The target is the glycogen-binding domain-containing protein of the AMP-activated protein kinase type, from bacteria.

Target sequence: MAETPQKPKKVRFEYPVPAGEVLLVGDFTQWESVVIKLKRGRKTAWQVDVSLSPGRYEYRFIVDGTWTDDPACDSRSPNEFGGVNCVRVVT

Starting nanobody sequence: QVQLVESGGGLVQAGGSLRLSCAASGFTVSIALLAWYRQAPGKEREWVAAILAISGNTRYADSVKGRFTISRDNAKNTVYLQMNSLKPEDTAVYYCNVQESYGGRGVDKYWGQGTQVTVSA

Here is the predicted structure of the unmutated complex.
Amino acid sequence: MAETPQKPKKVRFEYPVPAGEVLLVGDFTQWESVVIKLKRGRKTAWQVDVSLSPGRYEYRFIVDGTWTDDPACDSRSPNEFGGVNCVRVVT
Amino acid sequence: QVQLVESGGGLVQAGGSLRLSCAASGFTVSIALLAWYRQAPGKEREWVAAILAISGNTRYADSVKGRFTISRDNAKNTVYLQMNSLKPEDTAVYYCNVQESYGGRGVDKYWGQGTQVTVSA
Repeated sequence: MAETPQKPKKVRFEYPVPAGEVLLVGDFTQWESVVIKLKRGRKTAWQVDVSLSPGRYEYRFIVDGTWTDDPACDSRSPNEFGGVNCVRVVT
Repeated sequence: QVQLVESGGGLVQAGGSLRLSCAASGFTVSIALLAWYRQAPGKEREWVAAILAISGNTRYADSVKGRFTISRDNAKNTVYLQMNSLKPEDTAVYYCNVQESYGGRGVDKYWGQGTQVTVSA
């Protein structure tokens, strides 16, 4: 049964805490296999736009060399190591 | 249980070099997020460098780019920090940090006991 392709949307990720480097990783980057580097904005500490089709994505940040939850995380999903991943739903 | 044993710290003159080592046991460094941090007296701990777990990509704080190199030797299960062109402001206790991770799935973080680096003017 074939599904109709859905149009990708620009999805904003933000990290509003001062830091030296902020990287975005998730199922859409195959976790740490590819990383997306956030850029510093004027008022927002860090931001990036990512093109994502509608769907459910799990992600986290790596901030200054450490795994870090998104403080604006919509919801969280348990993972196999007893922790949680942030969830972004694109509609 | 995880053990991290740091070594290679010492006293060095400005412009000199040191190589720090962090030998890991009870843990496989090739599958970990590996990092070095440092803390100077009276200051908060700050990040220095990292190796990402799966990609092996290296990341550096702006203050050390071009002078420091993080690496690992998977056969020896050891993480290194090569520090060149040292400055007095690099004086700090350096800590090895490992974070077990398989694709960002929230795991335990482990710290070494630290090794002192002192850079004289």

Every structure and binding effect described here is computed, not measured.

## Round 1: K109E

We begin in the binder's CDR3 with K109E, which is expected to make a weaker binder. The original lysine hydrogen-bonds to the target's T66, and with glutamate there, the nanobody cannot be placed reliably on the target. Glutamate reverses the charge and cannot donate that hydrogen bond, and either change could be responsible. The starting design remains the parent sequence.

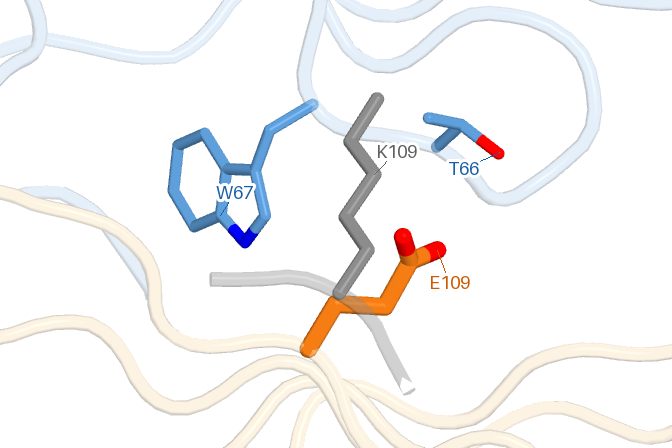
K109E beside target T66 and W67, with the old side chain in gray, the new one in orange and the target's residues in blue. Only one of the repeated predictions is pictured each time, with dashes for its possible hydrogen bonds; some don't hold up in repeat predictions, and the text doesn't count them.

## Round 2: G104D

G104D, in the same loop, also lowers predicted binding. The glycine only grazes the target's N85, and the aspartate variant has no dependable bound structure to inspect. Glycine needs little room and allows unusual backbone turns, so the loop may rely on its size or flexibility. The glycine stays.

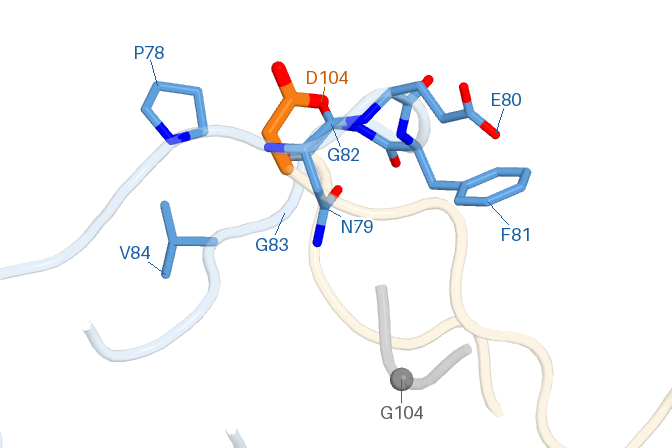
G104D, with the variant laid onto the earlier design's pose, alongside target P78 through V84.

## Round 3: R59N

Moving to CDR2, the R59N variant is expected to bind more weakly than the parent sequence. The arginine lies against target E21 and L23 and forms a salt bridge with E21, although it is also near the positive charge of target K37. Asparagine is shorter and neutral, and its variant finds no trustworthy binding position. The arginine's contacts seem to outweigh any repulsion, and it is retained.

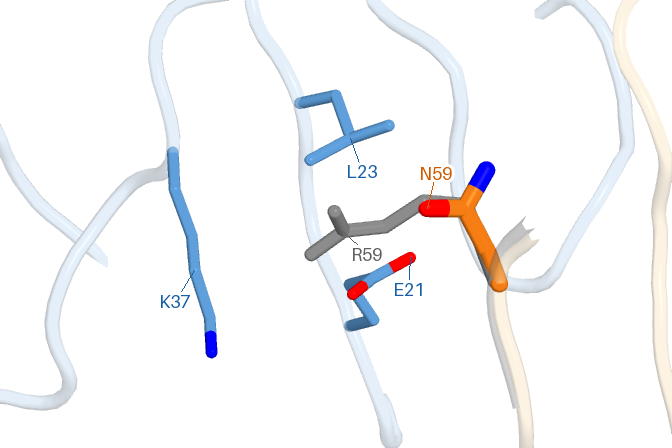
R59N, with the variant superimposed on the earlier design's pose, near target E21, L23 and K37.

## Round 4: Q99N and R105H

Two CDR3 substitutions, Q99N and R105H, together give a weaker predicted binder. The binder's Q99 hydrogen-bonds to target T66 and to the backbone of G65 and W67, while its R105 only brushes target N85. The variant's placement is too uncertain to show new contacts. Asparagine, one carbon shorter than glutamine, may fail to reach those partners, but we cannot separate the two effects. Neither substitution is kept.

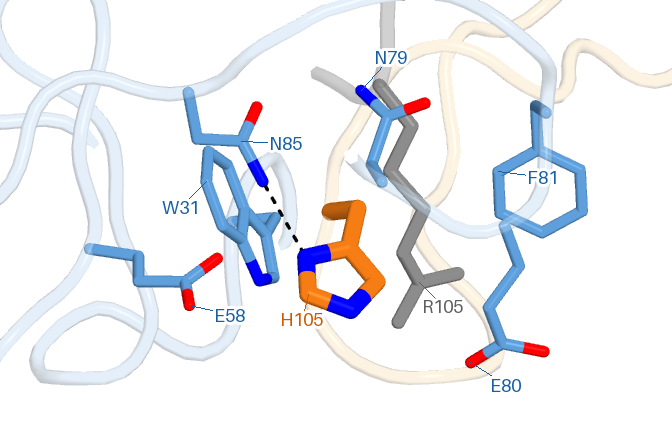
R105H with target residues including W31, N79, F81 and N85.

## Round 5: L33I and G104H

Pairing L33I in CDR1 with G104H in CDR3 is expected to weaken binding. In the parent sequence, L33 rests against target T66 and W67, and G104 skims target N85. No convincing complex emerges for the variant. Isoleucine branches closer to the backbone than leucine, and histidine adds a ring where there was no side chain. Either could spoil the fit, and both are dropped.

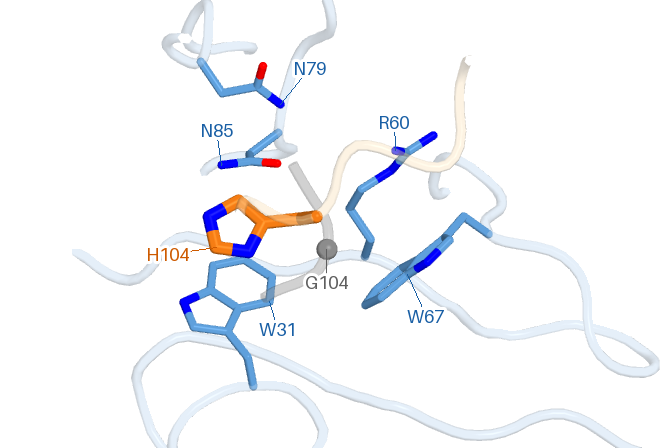
G104H among target W31, R60, W67, N79 and N85.

## Round 6: V107T

With V107T in CDR3, predicted binding is essentially unchanged. The valine has no consistent contact with the target, and the similarly sized, more polar threonine only just reaches target R60. Elsewhere, the binder's S55 stops resting against target S33. Position 107 appears peripheral enough to tolerate the swap, but the parent sequence stays as it is.

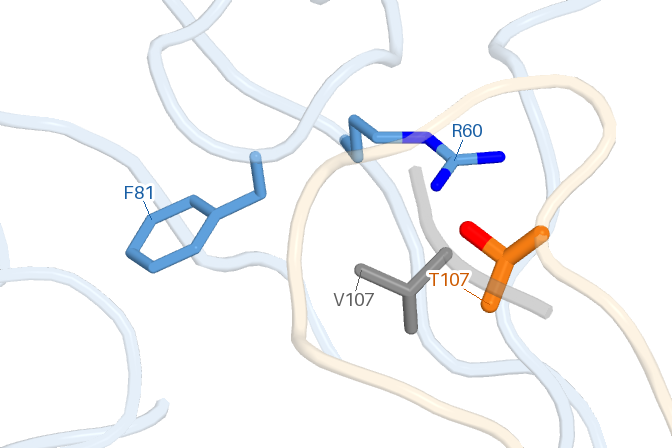
V107T with target R60 and F81.

## Round 7: I31T and S55N

Next come I31T in CDR1 and S55N in CDR2, and this variant is expected to be a stronger binder. Position 31 makes no lasting target contact with either side chain. At position 55, serine hydrogen-bonds to the backbone of target E32 and leans on S33. Asparagine preserves those contacts and adds a hydrogen bond to the S33 backbone.

The longer amide plausibly suits the exposed backbone of this target loop, though I31T could contribute indirectly, so neither gets the credit alone. Both enter the parent sequence.

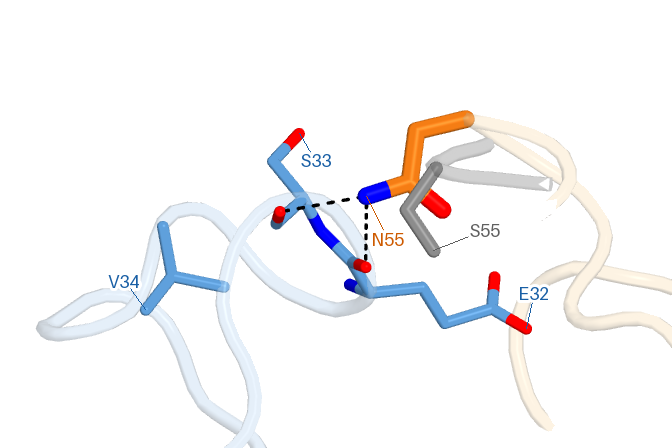
S55N next to target E32, S33 and V34.

## Round 8: I54G

I54G removes a CDR2 side chain, and the prediction is for stronger binding. The isoleucine presses against target E32, whereas glycine makes no persistent contact. Meanwhile, the binder's L52 gains a hydrophobic contact with target I62, its N55 loses the hydrogen bond to the E32 backbone, and its K65 is no longer close to the like-charged target K37.

A bulky, greasy group may be a poor neighbor for glutamate, and removing it may let CDR2 settle more comfortably. G54 is carried forward.

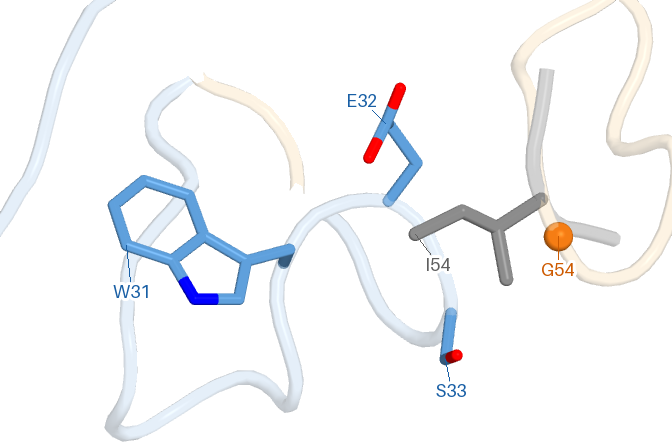
I54G beside target W31, E32 and S33.

## Round 9: L52H

Still in CDR2, L52H is expected to be a much weaker binder. The leucine sits against target E32 and I62, and once histidine replaces it, the bound arrangement becomes unreliable. A flat, polar ring is probably a poor substitute for an aliphatic side chain beside the hydrophobic I62. The parent sequence keeps its leucine.

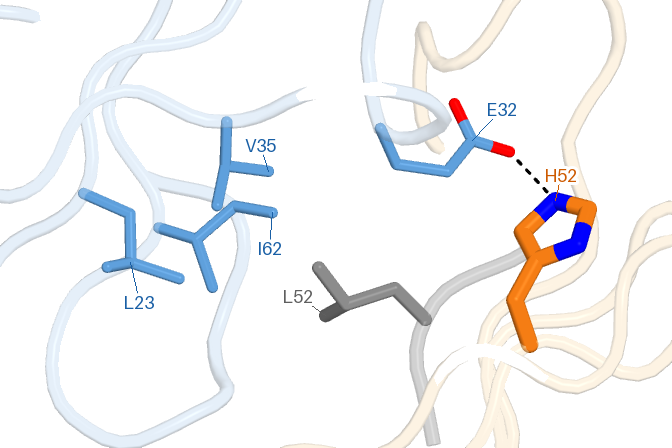
L52H with target L23, E32, V35 and I62.

## Round 10: L34M

The CDR1 substitution L34M yields a stronger predicted binder. Neither leucine nor methionine touches the target consistently. Elsewhere, target T66 gains a hydrogen bond with the binder's Y37 and loses the one with Q99, and binder K65 returns to the vicinity of target K37.

These contacts do not clearly explain the gain, though the flexible methionine may adjust the nanobody's internal packing. M34 joins the parent sequence.

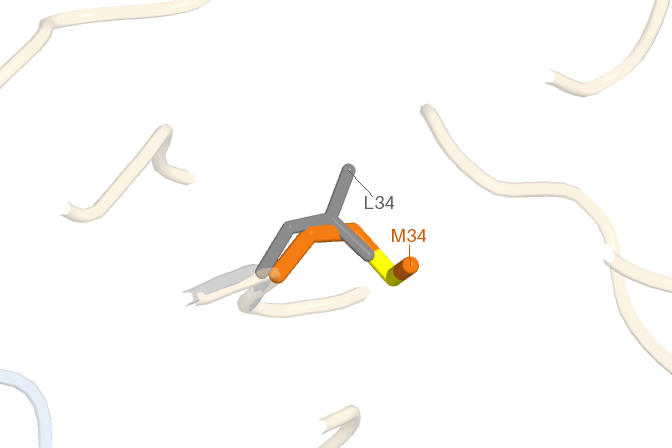
L34M, with no target residue close enough to be drawn.

## Round 11: N57F and S101R

When N57F in CDR2 is combined with S101R in CDR3, expected binding falls sharply. Position 57 only grazes target V35, before and after. The serine at 101 contacts target F81, and arginine extends that reach to W31 and W67, but the binder's Y102 loses its own contacts with those same tryptophans.

Arginine may be displacing a tyrosine better suited to this aromatic surface, although the phenylalanine could share the blame. Neither substitution goes forward.

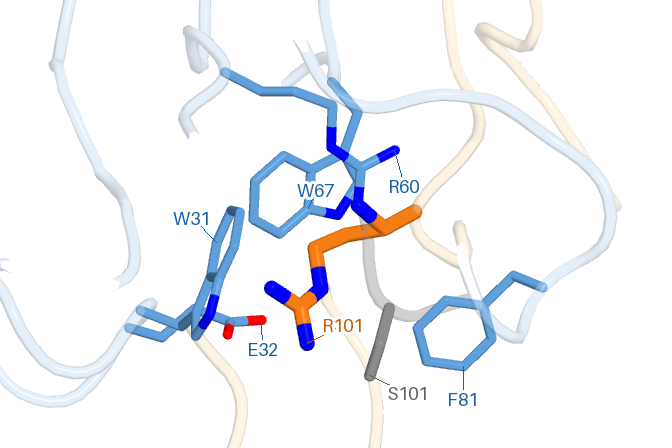
S101R among target W31, E32, R60, W67 and F81.

## Round 12: A53P

A much weaker binder is predicted for A53P in CDR2. Alanine scarcely reaches target E32, while proline sits against it, and the binder's Q99 regains its hydrogen bond to target T66. Added contact is evidently not enough. Proline may crowd the glutamate or restrict the loop's backbone, and the alanine remains.

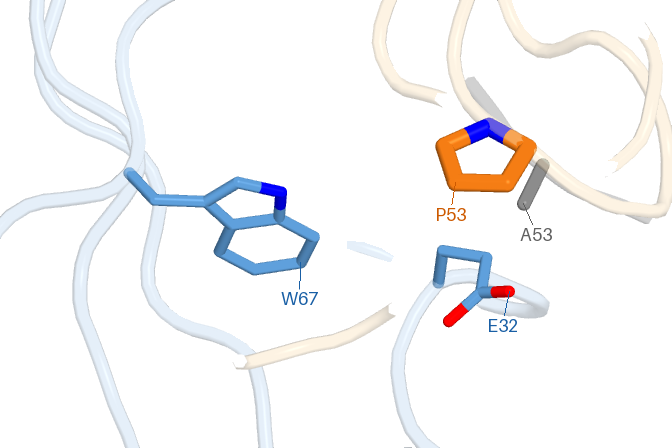
A53P near target E32 and W67.

## Round 13: G104V

Back in CDR3, G104V is expected to bind less strongly. In the current parent sequence, G104 forms a backbone-to-backbone hydrogen bond with target G83, and valine holds no regular target contact at all. A side chain here may prevent the backbones from approaching, a reading consistent with the aspartate and histidine variants. We keep the glycine.

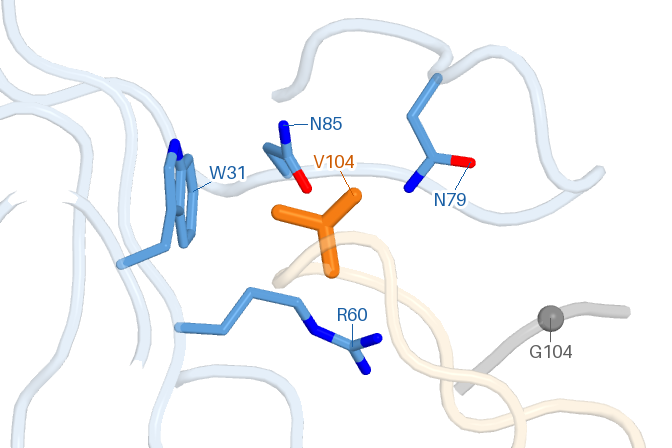
G104V, with the old binder laid onto the new pose, near target W31, R60, N79 and N85.

## Round 14: R59N

R59N returns on the updated parent sequence, and this time the predicted loss of binding is large. Asparagine still touches target L23 but gives up both the packing and the salt bridge with E21. Elsewhere, binder Q99 replaces Y37 as the hydrogen-bond partner of target T66, binder S101 bonds to target E32, and binder K65 is no longer near target K37.

None of this compensates, which suggests that a long, positive side chain reaching E21 matters in both backgrounds. R59 stays.

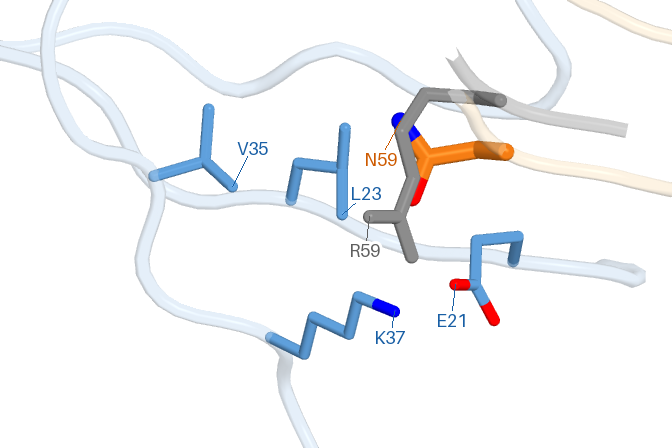
R59N with target E21, L23, V35 and K37.

## Round 15: A53Q

The CDR2 variant A53Q is expected to be a far weaker binder. Like proline, glutamine presses on target E32, which alanine only brushes. Since a rigid ring and a flexible polar chain both fare badly, limited room is the simplest shared explanation. The substitution is discarded.

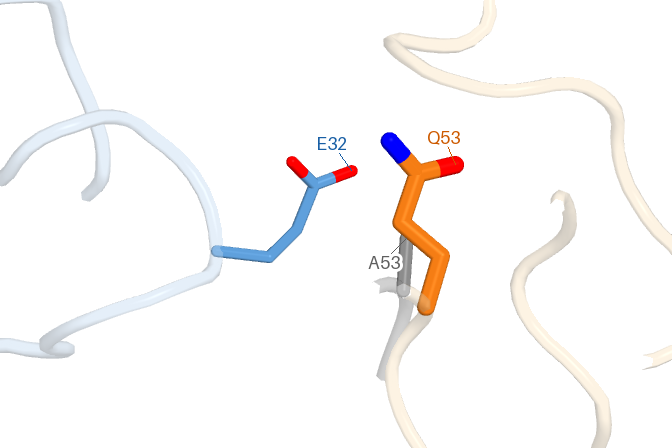
A53Q beside target E32.

## Round 16: S101L

S101L, in CDR3, greatly weakens predicted binding. Serine and leucine both lie against target F81, so the contacts leave the result unexplained. Together with the arginine variant, it hints that this position needs a small side chain, even beside an aromatic ring. The serine is retained.

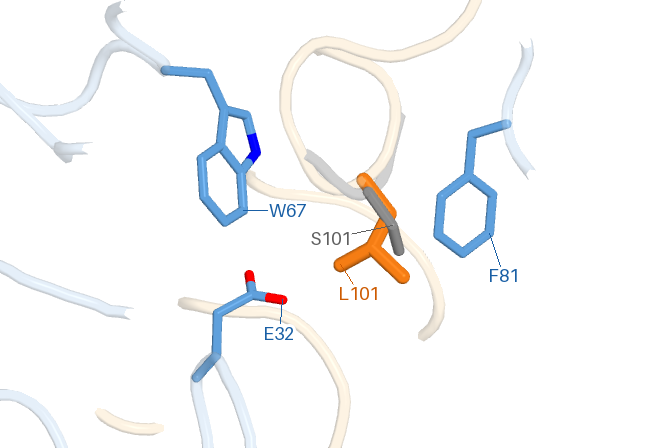
S101L with target E32, W67 and F81.

## The resulting design

The best design is the parent sequence from round 10, carrying I31T, L34M, I54G and S55N. It is expected to be a much stronger binder than the starting nanobody, and its interface is modelled with moderate confidence.

Final sequence: QVQLVESGGGLVQAGGSLRLSCAASGFTVSTALMAWYRQAPGKEREWVAAILAGNGNTRYADSVKGRFTISRDNAKNTVYLQMNSLKPEDTAVYYCNVQESYGGRGVDKYWGQGTQVTVSA

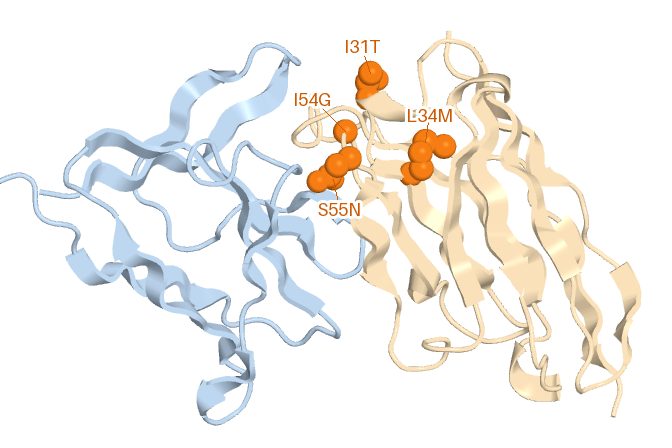
The whole final complex, with the target in pale blue, the binder in pale orange and the side chains that differ from the start as orange spheres.

## What this target wants

The predictions favor a binder that engages the target's D64 to W67 stretch. The binder's Y37 and Q99 hydrogen-bond to its backbone, while L33 and W47 supply hydrophobic and aromatic packing. Binder Y102 meets the target's aromatic W31, W67 and F81. Support for these roles is mostly structural, since none of these binder residues is substituted alone.

The single substitutions speak more directly. They favor a long, positive arginine at binder position 59 for target E21, an aliphatic leucine at 52 for target I62, and glycine at 104 for the backbone of target G83. Small residues are preferred at 53 and 54, near target E32, and at 101, near target F81. Methionine at 34 appears to help indirectly, and T31 and N55 are favored as a pair.

The predictions argue against shortening and neutralizing the binder's R59, putting histidine at 52, reversing the charge at 109, or adding bulk at 53, 101 or 104. On this target, a side chain that touches more of the surface can still make a weaker predicted binder.